Side-chain swaps in a nanobody against an XRE-family helix-turn-helix regulator

The nanobody covers a patch of helices and connecting loops on a transcriptional regulator with an XRE-family helix-turn-helix domain from Spelaeicoccus albus. Alanines and leucines make part of this surface hydrophobic, with polar and charged side chains around them. All structures and effects on binding described here come from computational prediction, and none from laboratory measurement.

Target sequence: MRHPKIRERVAANIRARRIEAGLSQEQLAKLAGVERKTINRTEAIRTSPRIDVLGAIAEALNSSVEDLIRAD

Starting nanobody: QVQLVESGGGLVQPGGSLRLSCAASRSLGRFRVMGWYRQAPGKERESVASHYSNGSTDYADSVKGRFTISRDNAKNTVYLQMNSLKPEDTAVYYCTTYERGRRAASWGQGTQVTVSS

Here is the predicted structure of the unmutated complex.
């Protein structure tokens, strides 16, 4: 796994914001225009989303790529 | 901040029907997702039905074919028509909304649905 700490951070940020938004993984995927398994694998740290996919997830969460990458 | 008021819950026999209503204090066009969750005693909340701003809908497998979500934009109200009710549908039902530009969902206070012989 390349760059495991950033993948872990992104996964944690997506999950936290999704739960706060009251969204299931399926609902987030629908809003982002991606497959549910893409959300599931990203949150489980089993894949690294491409930058445009990360952008779509951020927009669906009323957030930004910066917020999803940033340490908090 | 949006207020959500659920109504239409109650006691019904198996095989019966109920229609839940959720009146929103804001235009429904503000919401990216509107939906219904339910929580039975001792269980986690689960998504039951969702209505997206593009008009599409999703349902939990356990309610497909029996429940229908719909909306009336003029009344700022979302409905859940529940047919062929089963004891397993017994729960507190919550209306939820996810608004563009907000981090957190809004939740109603819940309405009790009890399906019992």
């Amino acid at each position: 796994m390349r760059h495991p700490k950033i993948r872990e951070r992104v996964a944690a940020n997506i999950r936290a914001r999704r739960i706060e938004a009251g969204l299931s993984q399926e609902q987030l995927a629908k809003l982002a225009g991606v497959e549910r398994k893409t959300i599931n694998r990203t949150e489980a740290i089993r894949t690294s989303p491409r930058i445009d996919v990360l952008g779509a997830i951020a927009e669906a969460l009323n957030s930004s790529v910066e917020d999803l990458i940033r340490a908090d | 901040q949006v207020q959500l008021v659920e109504s239409g819950g109650g006691l019904v026999q198996p095989g019966g029907s109920l229609r839940l209503s959720c009146a929103a204090s804001r235009s429904l066009g503000r919401f990216r997702v509107m939906g219904w969750y339910r929580q039975a005693p001792g269980k986690e909340r689960e998504s039951v039905a969702s209505h997206y701003s593009n008009g599409s809908t999703d349902y939990a497998d356990s309610v497909k074919g029996r429940f229908t979500i719909s909306r009336d934009n003029a009344k700022n109200t979302v409905y859940l028509q529940m047919n062929s009710l089963k004891p397993e549908d017994t729960a507190v039902y919550y209306c939820t909304t996810y608004e563009r530009g907000r981090r957190a969902a809004s939740w109603g206070q819940g309405t009790q649905v009890t399906v019992s012989s």

Numbering is sequential along each chain, with no antibody scheme applied. Every swap is in the nanobody, and each step is made on the running best and compared with it.

The first step, D58N in CDR2, is predicted to weaken binding severely. Asp58 forms a salt bridge with target Lys30 while lying near the like-charged Glu26. The neutral amide leaves no reliable model of the complex, suggesting that attraction to the lysine outweighs repulsion from the glutamate.

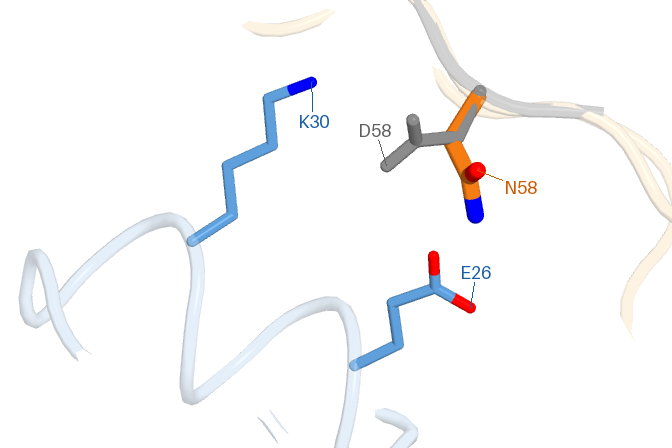
D58N is laid onto the earlier pose beside target Glu26 and Lys30, with the old side chain gray, the new one orange and target residues blue. Dashes in these pictures mark polar contacts in a single prediction; the text counts only contacts that most of the models share.

R102S in CDR3 is inferior by the score. Both arginine and serine hydrogen-bond to target Asn62 through their backbone, so the contacts do not explain the decline.

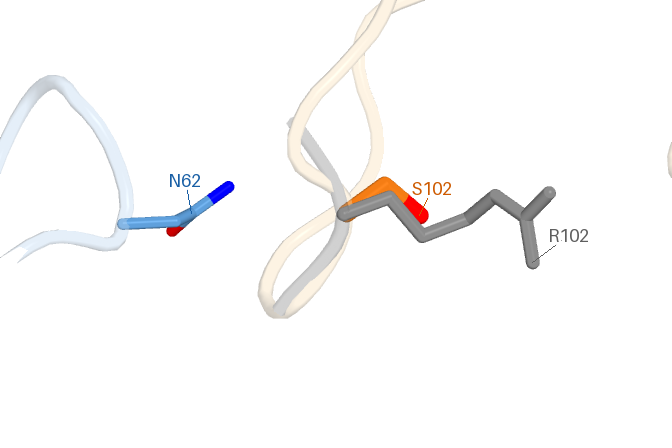
R102S is shown with target Asn62.

For Y98V in CDR3, the predicted effect is strongly negative. Tyr98 rests against target Ala21, Leu23, Leu31 and Leu61, and hydrogen-bonds to Asn62 and the backbone of Ala60 and Leu61. Valine is probably too short to span this hydrophobic patch, and the variant cannot be placed with confidence.

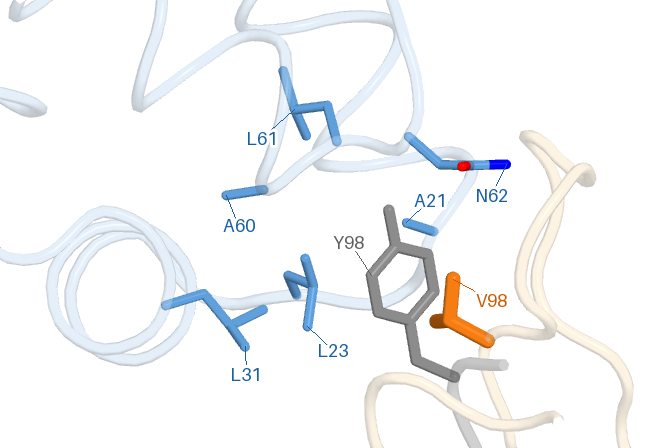
Y98V is shown with target Ala21, Leu23, Leu31, Ala60, Leu61 and Asn62.

V33I in CDR1 leaves predicted binding essentially unchanged. Valine contacts target Leu23 and Leu31, whereas isoleucine contacts Gln27 and Leu31. The extra carbon appears to shift the packing without improving it, and Val33 stays.

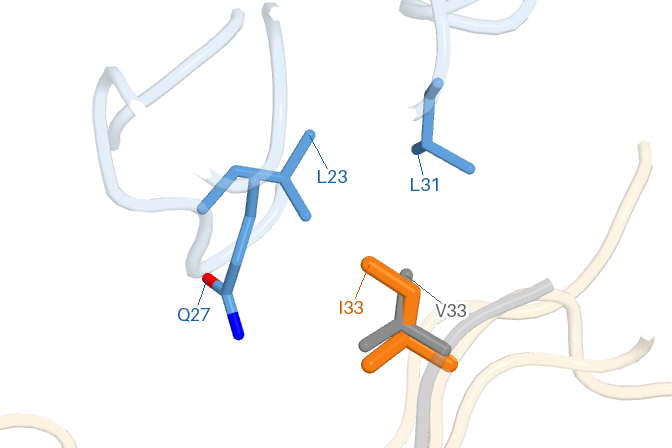
V33I is shown with target Leu23, Gln27 and Leu31.

The pair R32F/R100M is predicted to destabilize the complex greatly. Arg32 in CDR1 forms a salt bridge with target Glu59, lies against Ala60, and hydrogen-bonds to the backbone of both and to Asn62. Arg100 in CDR3 only grazes Asn62. No dependable binding geometry emerges, and although position 32 has more contacts to lose, the two effects cannot be separated.

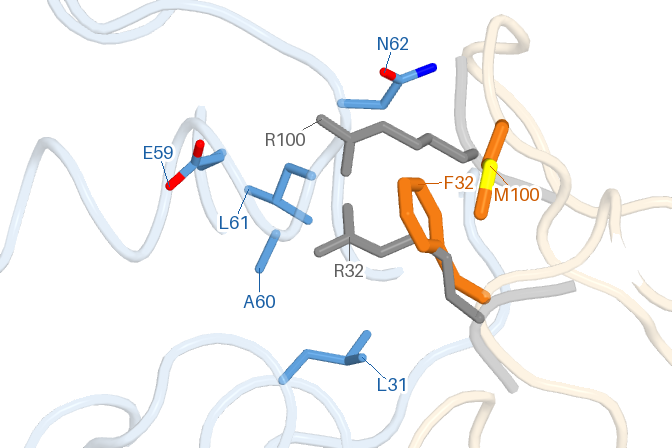
R32F/R100M is shown with target Leu31, Glu59, Ala60, Leu61 and Asn62.

Y98F is predicted to strengthen binding and becomes the running best. Phenylalanine gives up the hydrogen bonds of the tyrosine but keeps the ring against target Ala21, Leu23, Leu31 and Leu61, and also touches Asn62. Together with the valine result, this suggests that the ring is what matters. The hydroxyl may cost more to strip of water than its bonds repay.

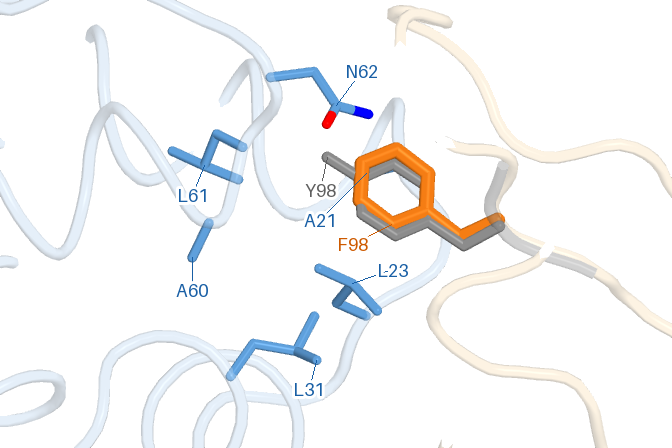
Y98F is shown with target Ala21, Leu23, Leu31, Ala60, Leu61 and Asn62.

S56T/R103Y is predicted to diminish binding. Position 56 in CDR2 only brushes target Lys30 with either residue. In CDR3, Arg103 lies against target Glu20 and forms a salt bridge with it, despite the nearby Arg17, whereas tyrosine contacts Asn62 instead. Nanobody Gly101 loses its backbone bond to Asn62, while framework Tyr37 gains a bond to the target's Ser24 backbone. The CDR3 changes are the likelier cause, though neither swap is tested alone.

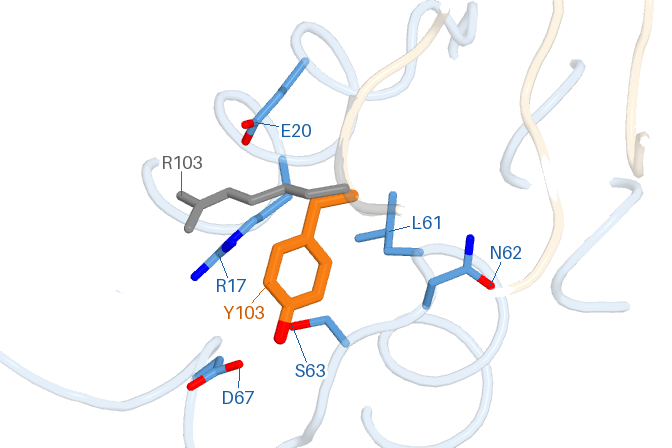
R103Y is shown with target Arg17, Glu20, Leu61, Asn62, Ser63 and Asp67.

R103D/A104Y, in CDR3, is far inferior by the score. Aspartate replaces the salt bridge to target Glu20 with a like-charge approach. Ala104 sits against Glu20, but the larger tyrosine hardly reaches it or Ala21. Once more the nanobody loses the Gly101 bond and gains the Tyr37 bond. Repulsion and a poorer loop fit may both contribute.

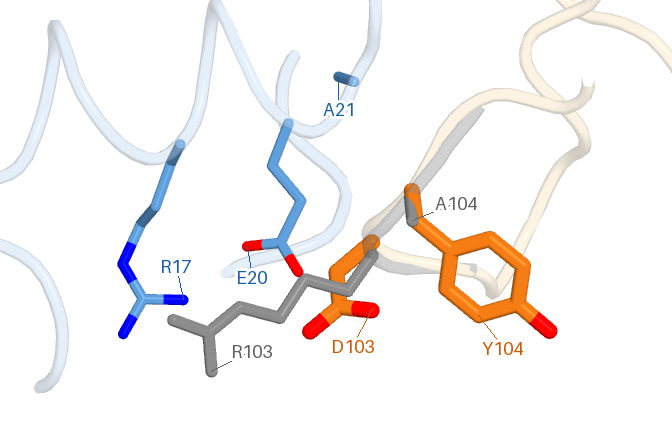
R103D/A104Y is shown with target Arg17, Glu20 and Ala21.

The predicted effect of R102T/A105G in CDR3 is positive, and both swaps are carried forward. Thr102 keeps the backbone bond to target Asn62, and Gly105 keeps the backbone-to-backbone bond with Glu20 while giving up the alanine's contact with Ala21. Nanobody Tyr37 gains its bond to the target's Ser24 backbone, but Phe98 loses touch with target Leu31, and Ala104 with Glu20. The contacts offer no clear explanation, since the Tyr37 bond also appears in poorer variants, and neither swap can be credited alone.

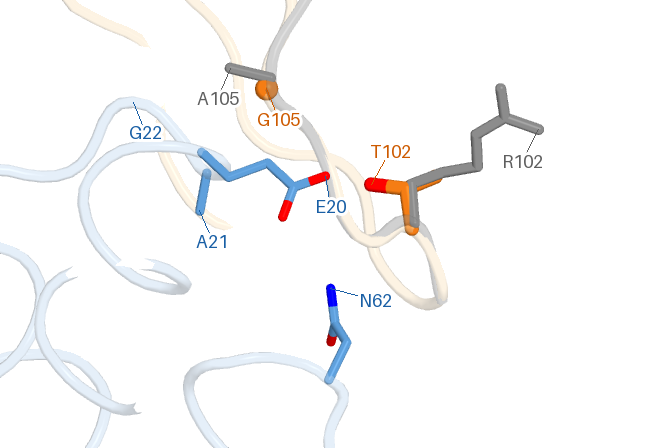
R102T/A105G is shown with target Glu20, Ala21, Gly22 and Asn62.

G101A/G105V is predicted to weaken binding sharply. These CDR3 glycines bond through their backbones to target Asn62 and Glu20, respectively, and without them the model finds no convincing arrangement. Added side chains may crowd the target or restrict the loop's conformation, though either swap could be responsible.

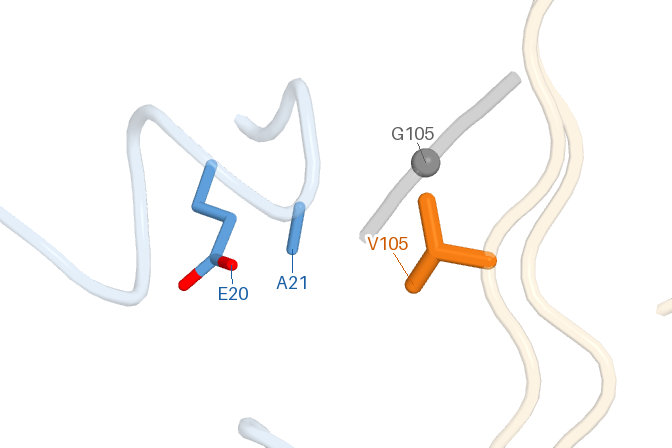
G105V is shown with target Glu20 and Ala21.

V33H/R103F is predicted to destabilize the complex. His33 keeps the contact that valine now makes with target Gln27 and adds Leu23. Phe103 trades the arginine's packing with target Arg17 and Glu20 for a backbone bond with Ala21. Nanobody Ser47 gains a bond to Gln27, but Arg32 loses its hold on target Ala60. These losses plausibly outweigh the gains, without singling out either swap.

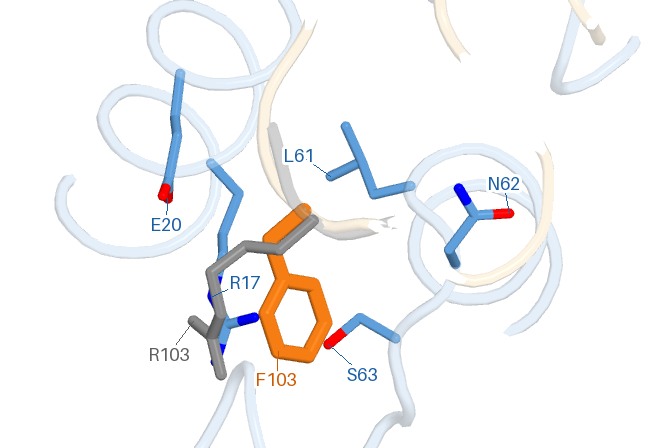
R103F is shown with target Arg17, Glu20, Leu61, Asn62 and Ser63.

S56D makes no appreciable difference to the score, and the running best keeps its serine. Aspartate turns a glancing contact with target Lys30 into close packing and a salt bridge, but nanobody Asp58 loses its own bridge to that lysine. One ion pair seems simply to replace another.

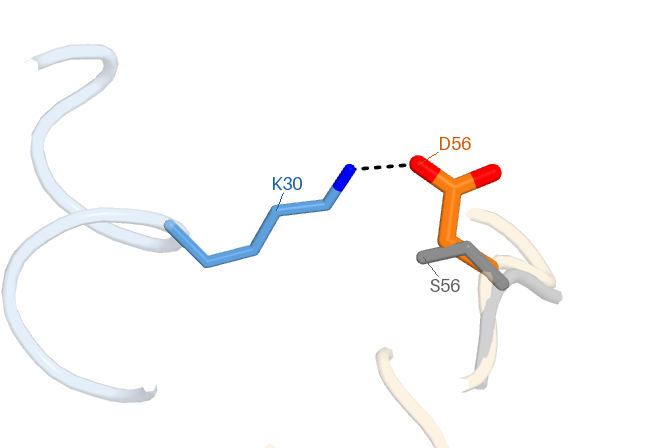
S56D is shown with target Lys30.

F98V has a large negative predicted effect. It removes the ring lying against target Ala21, Leu23, Leu61 and Asn62, and the position of the nanobody becomes uncertain. As with Y98V, hydrophobicity without sufficient size seems inadequate here.

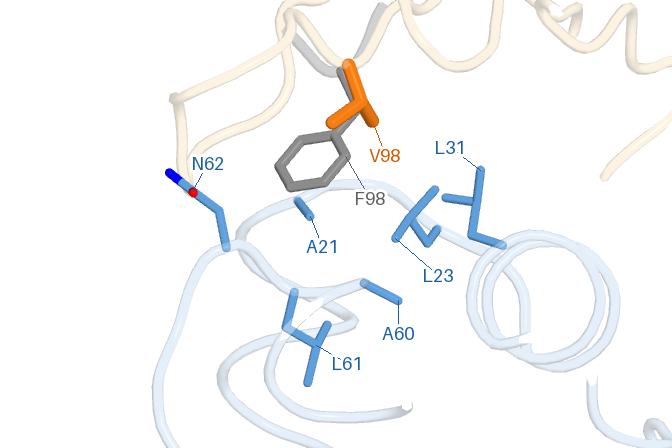
F98V is shown with target Ala21, Leu23, Leu31, Ala60, Leu61 and Asn62.

R32M/F98R is predicted to diminish binding drastically, and no trustworthy complex is modelled. Methionine cannot reproduce the hydrogen bonds of Arg32 to target Asn62 and the Glu59 and Ala60 backbone. Arginine at 98 brings a charge to the hydrophobic patch, which is a likely liability, although this step does not isolate it.

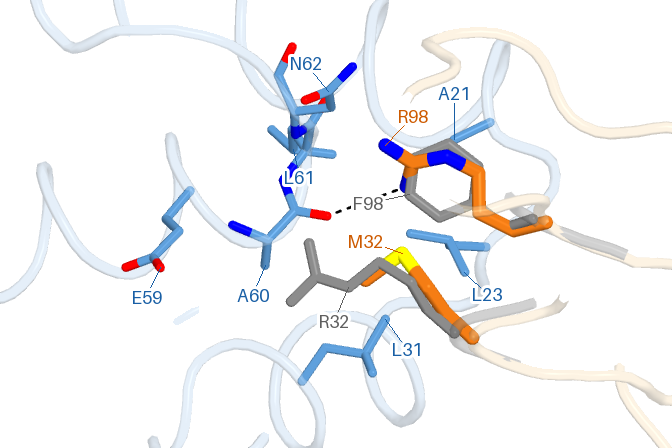
R32M/F98R is shown with target Ala21, Leu23, Leu31, Glu59, Ala60, Leu61 and Asn62.

With Y52R in CDR2, the design is much inferior by the score. Tyr52 lies across target Gln27, Lys30 and Leu31, and the arginine variant has no well-defined placement. Losing the flat ring and adding positive charge beside Lys30 are both probably unfavorable.

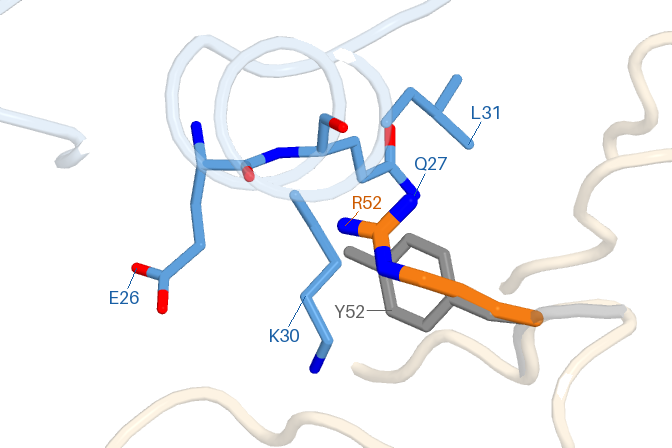
Y52R is laid onto the earlier pose beside target Glu26, Gln27, Lys30 and Leu31.

T102S/G105L is predicted to weaken binding. Ser102 retains the backbone bond to target Asn62, while Leu105 moves its backbone bond from Glu20 to Ala21 and touches Gly22. Nanobody Phe98, Arg103 and Ala104 gain contacts with target Leu31, Arg17 and Ala21, respectively. However, Arg103 leaves Glu20, and nanobody Arg32 and Tyr37 lose their bonds to the target backbone at Ala60 and Ser24. Leucine may displace the loop, but serine at 102 was also unfavorable earlier and could share the cost.

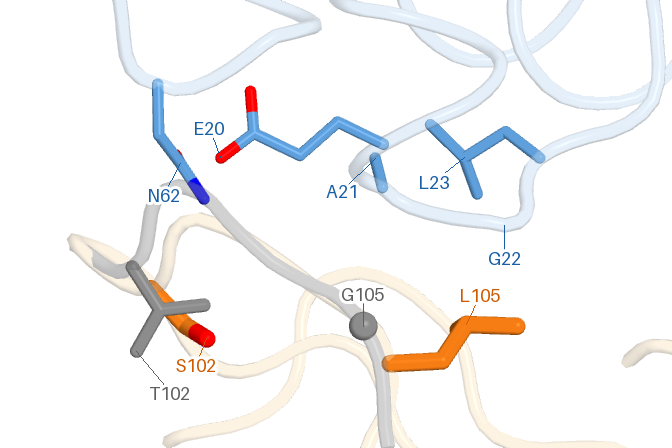
T102S/G105L is shown with target Glu20, Ala21, Gly22, Leu23 and Asn62.

R32M/S56D is predicted to boost binding, and both swaps enter the running best. Met32 exchanges the arginine's hydrogen bonds for nonpolar packing, keeping target Ala60 and adding Leu31. Asp56 again takes over the salt bridge to target Lys30 from Asp58. Because S56D alone is neutral on the same design, the gain probably comes from methionine, alone or together with the aspartate. This also points to Arg98 as the problem in R32M/F98R.

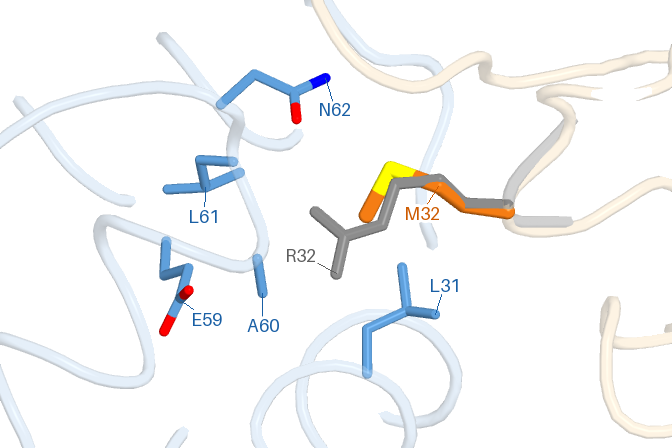
R32M is shown with target Leu31, Glu59, Ala60, Leu61 and Asn62.

G101I is predicted to destabilize the complex severely. Gly101 makes a backbone bond to target Asn62, and the isoleucine variant yields no credible bound structure. Consistent with G101A/G105V, this part of CDR3 may need the small size or conformational freedom of glycine.

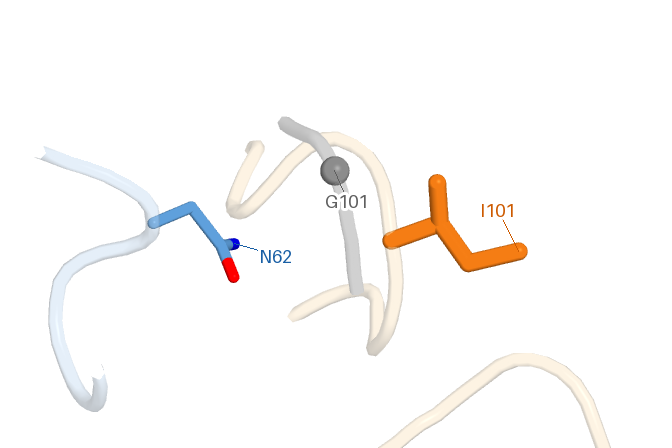
G101I is laid onto the earlier pose beside target Asn62.

The overall best design carries R32M/S56D/Y98F/R102T/A105G. It is far superior to the starting nanobody by the score, and its interface is predicted with confidence.

Final nanobody: QVQLVESGGGLVQPGGSLRLSCAASRSLGRFMVMGWYRQAPGKERESVASHYSNGDTDYADSVKGRFTISRDNAKNTVYLQMNSLKPEDTAVYYCTTFERGTRAGSWGQGTQVTVSS

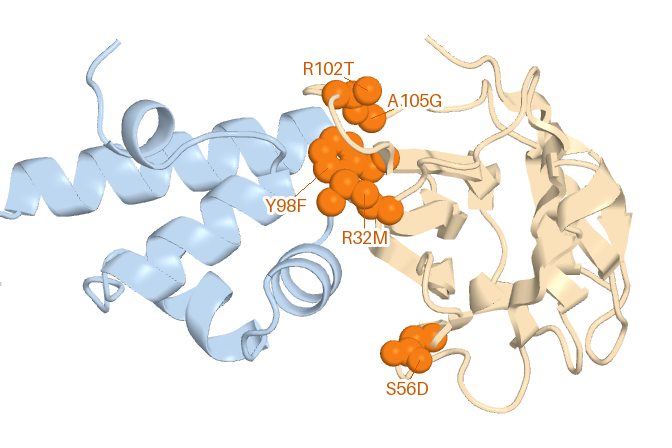
The whole final complex is shown with the target pale blue, the nanobody pale orange and the side chains that differ from the start as orange spheres.

The predictions favor a nonpolar center, with phenylalanine at nanobody position 98 covering target Ala21, Leu23 and Leu61, and methionine at 32 against Leu31 and Ala60. Valine or isoleucine serves at 33. Around target Lys30, they favor the ring of Tyr52 and an aspartate within salt-bridge reach, at 56 in the final design with Asp58 retained. Nanobody Tyr37 and Ser50, never varied, hydrogen-bond to target Gln27.

In CDR3, the favored designs bond to target Asn62 through the backbone of Glu99, Gly101 and Thr102, and meet target Glu20 with Arg103 and the backbone of Gly105. The predictions argue against valine or a charge at 98, arginine at 52, serine at 102, replacing Gly101, and neutralizing Asp58 when no other acid pairs with Lys30. On the weaker evidence of paired swaps, they also disfavor aromatic or acidic residues at 103 and bulky ones at 105.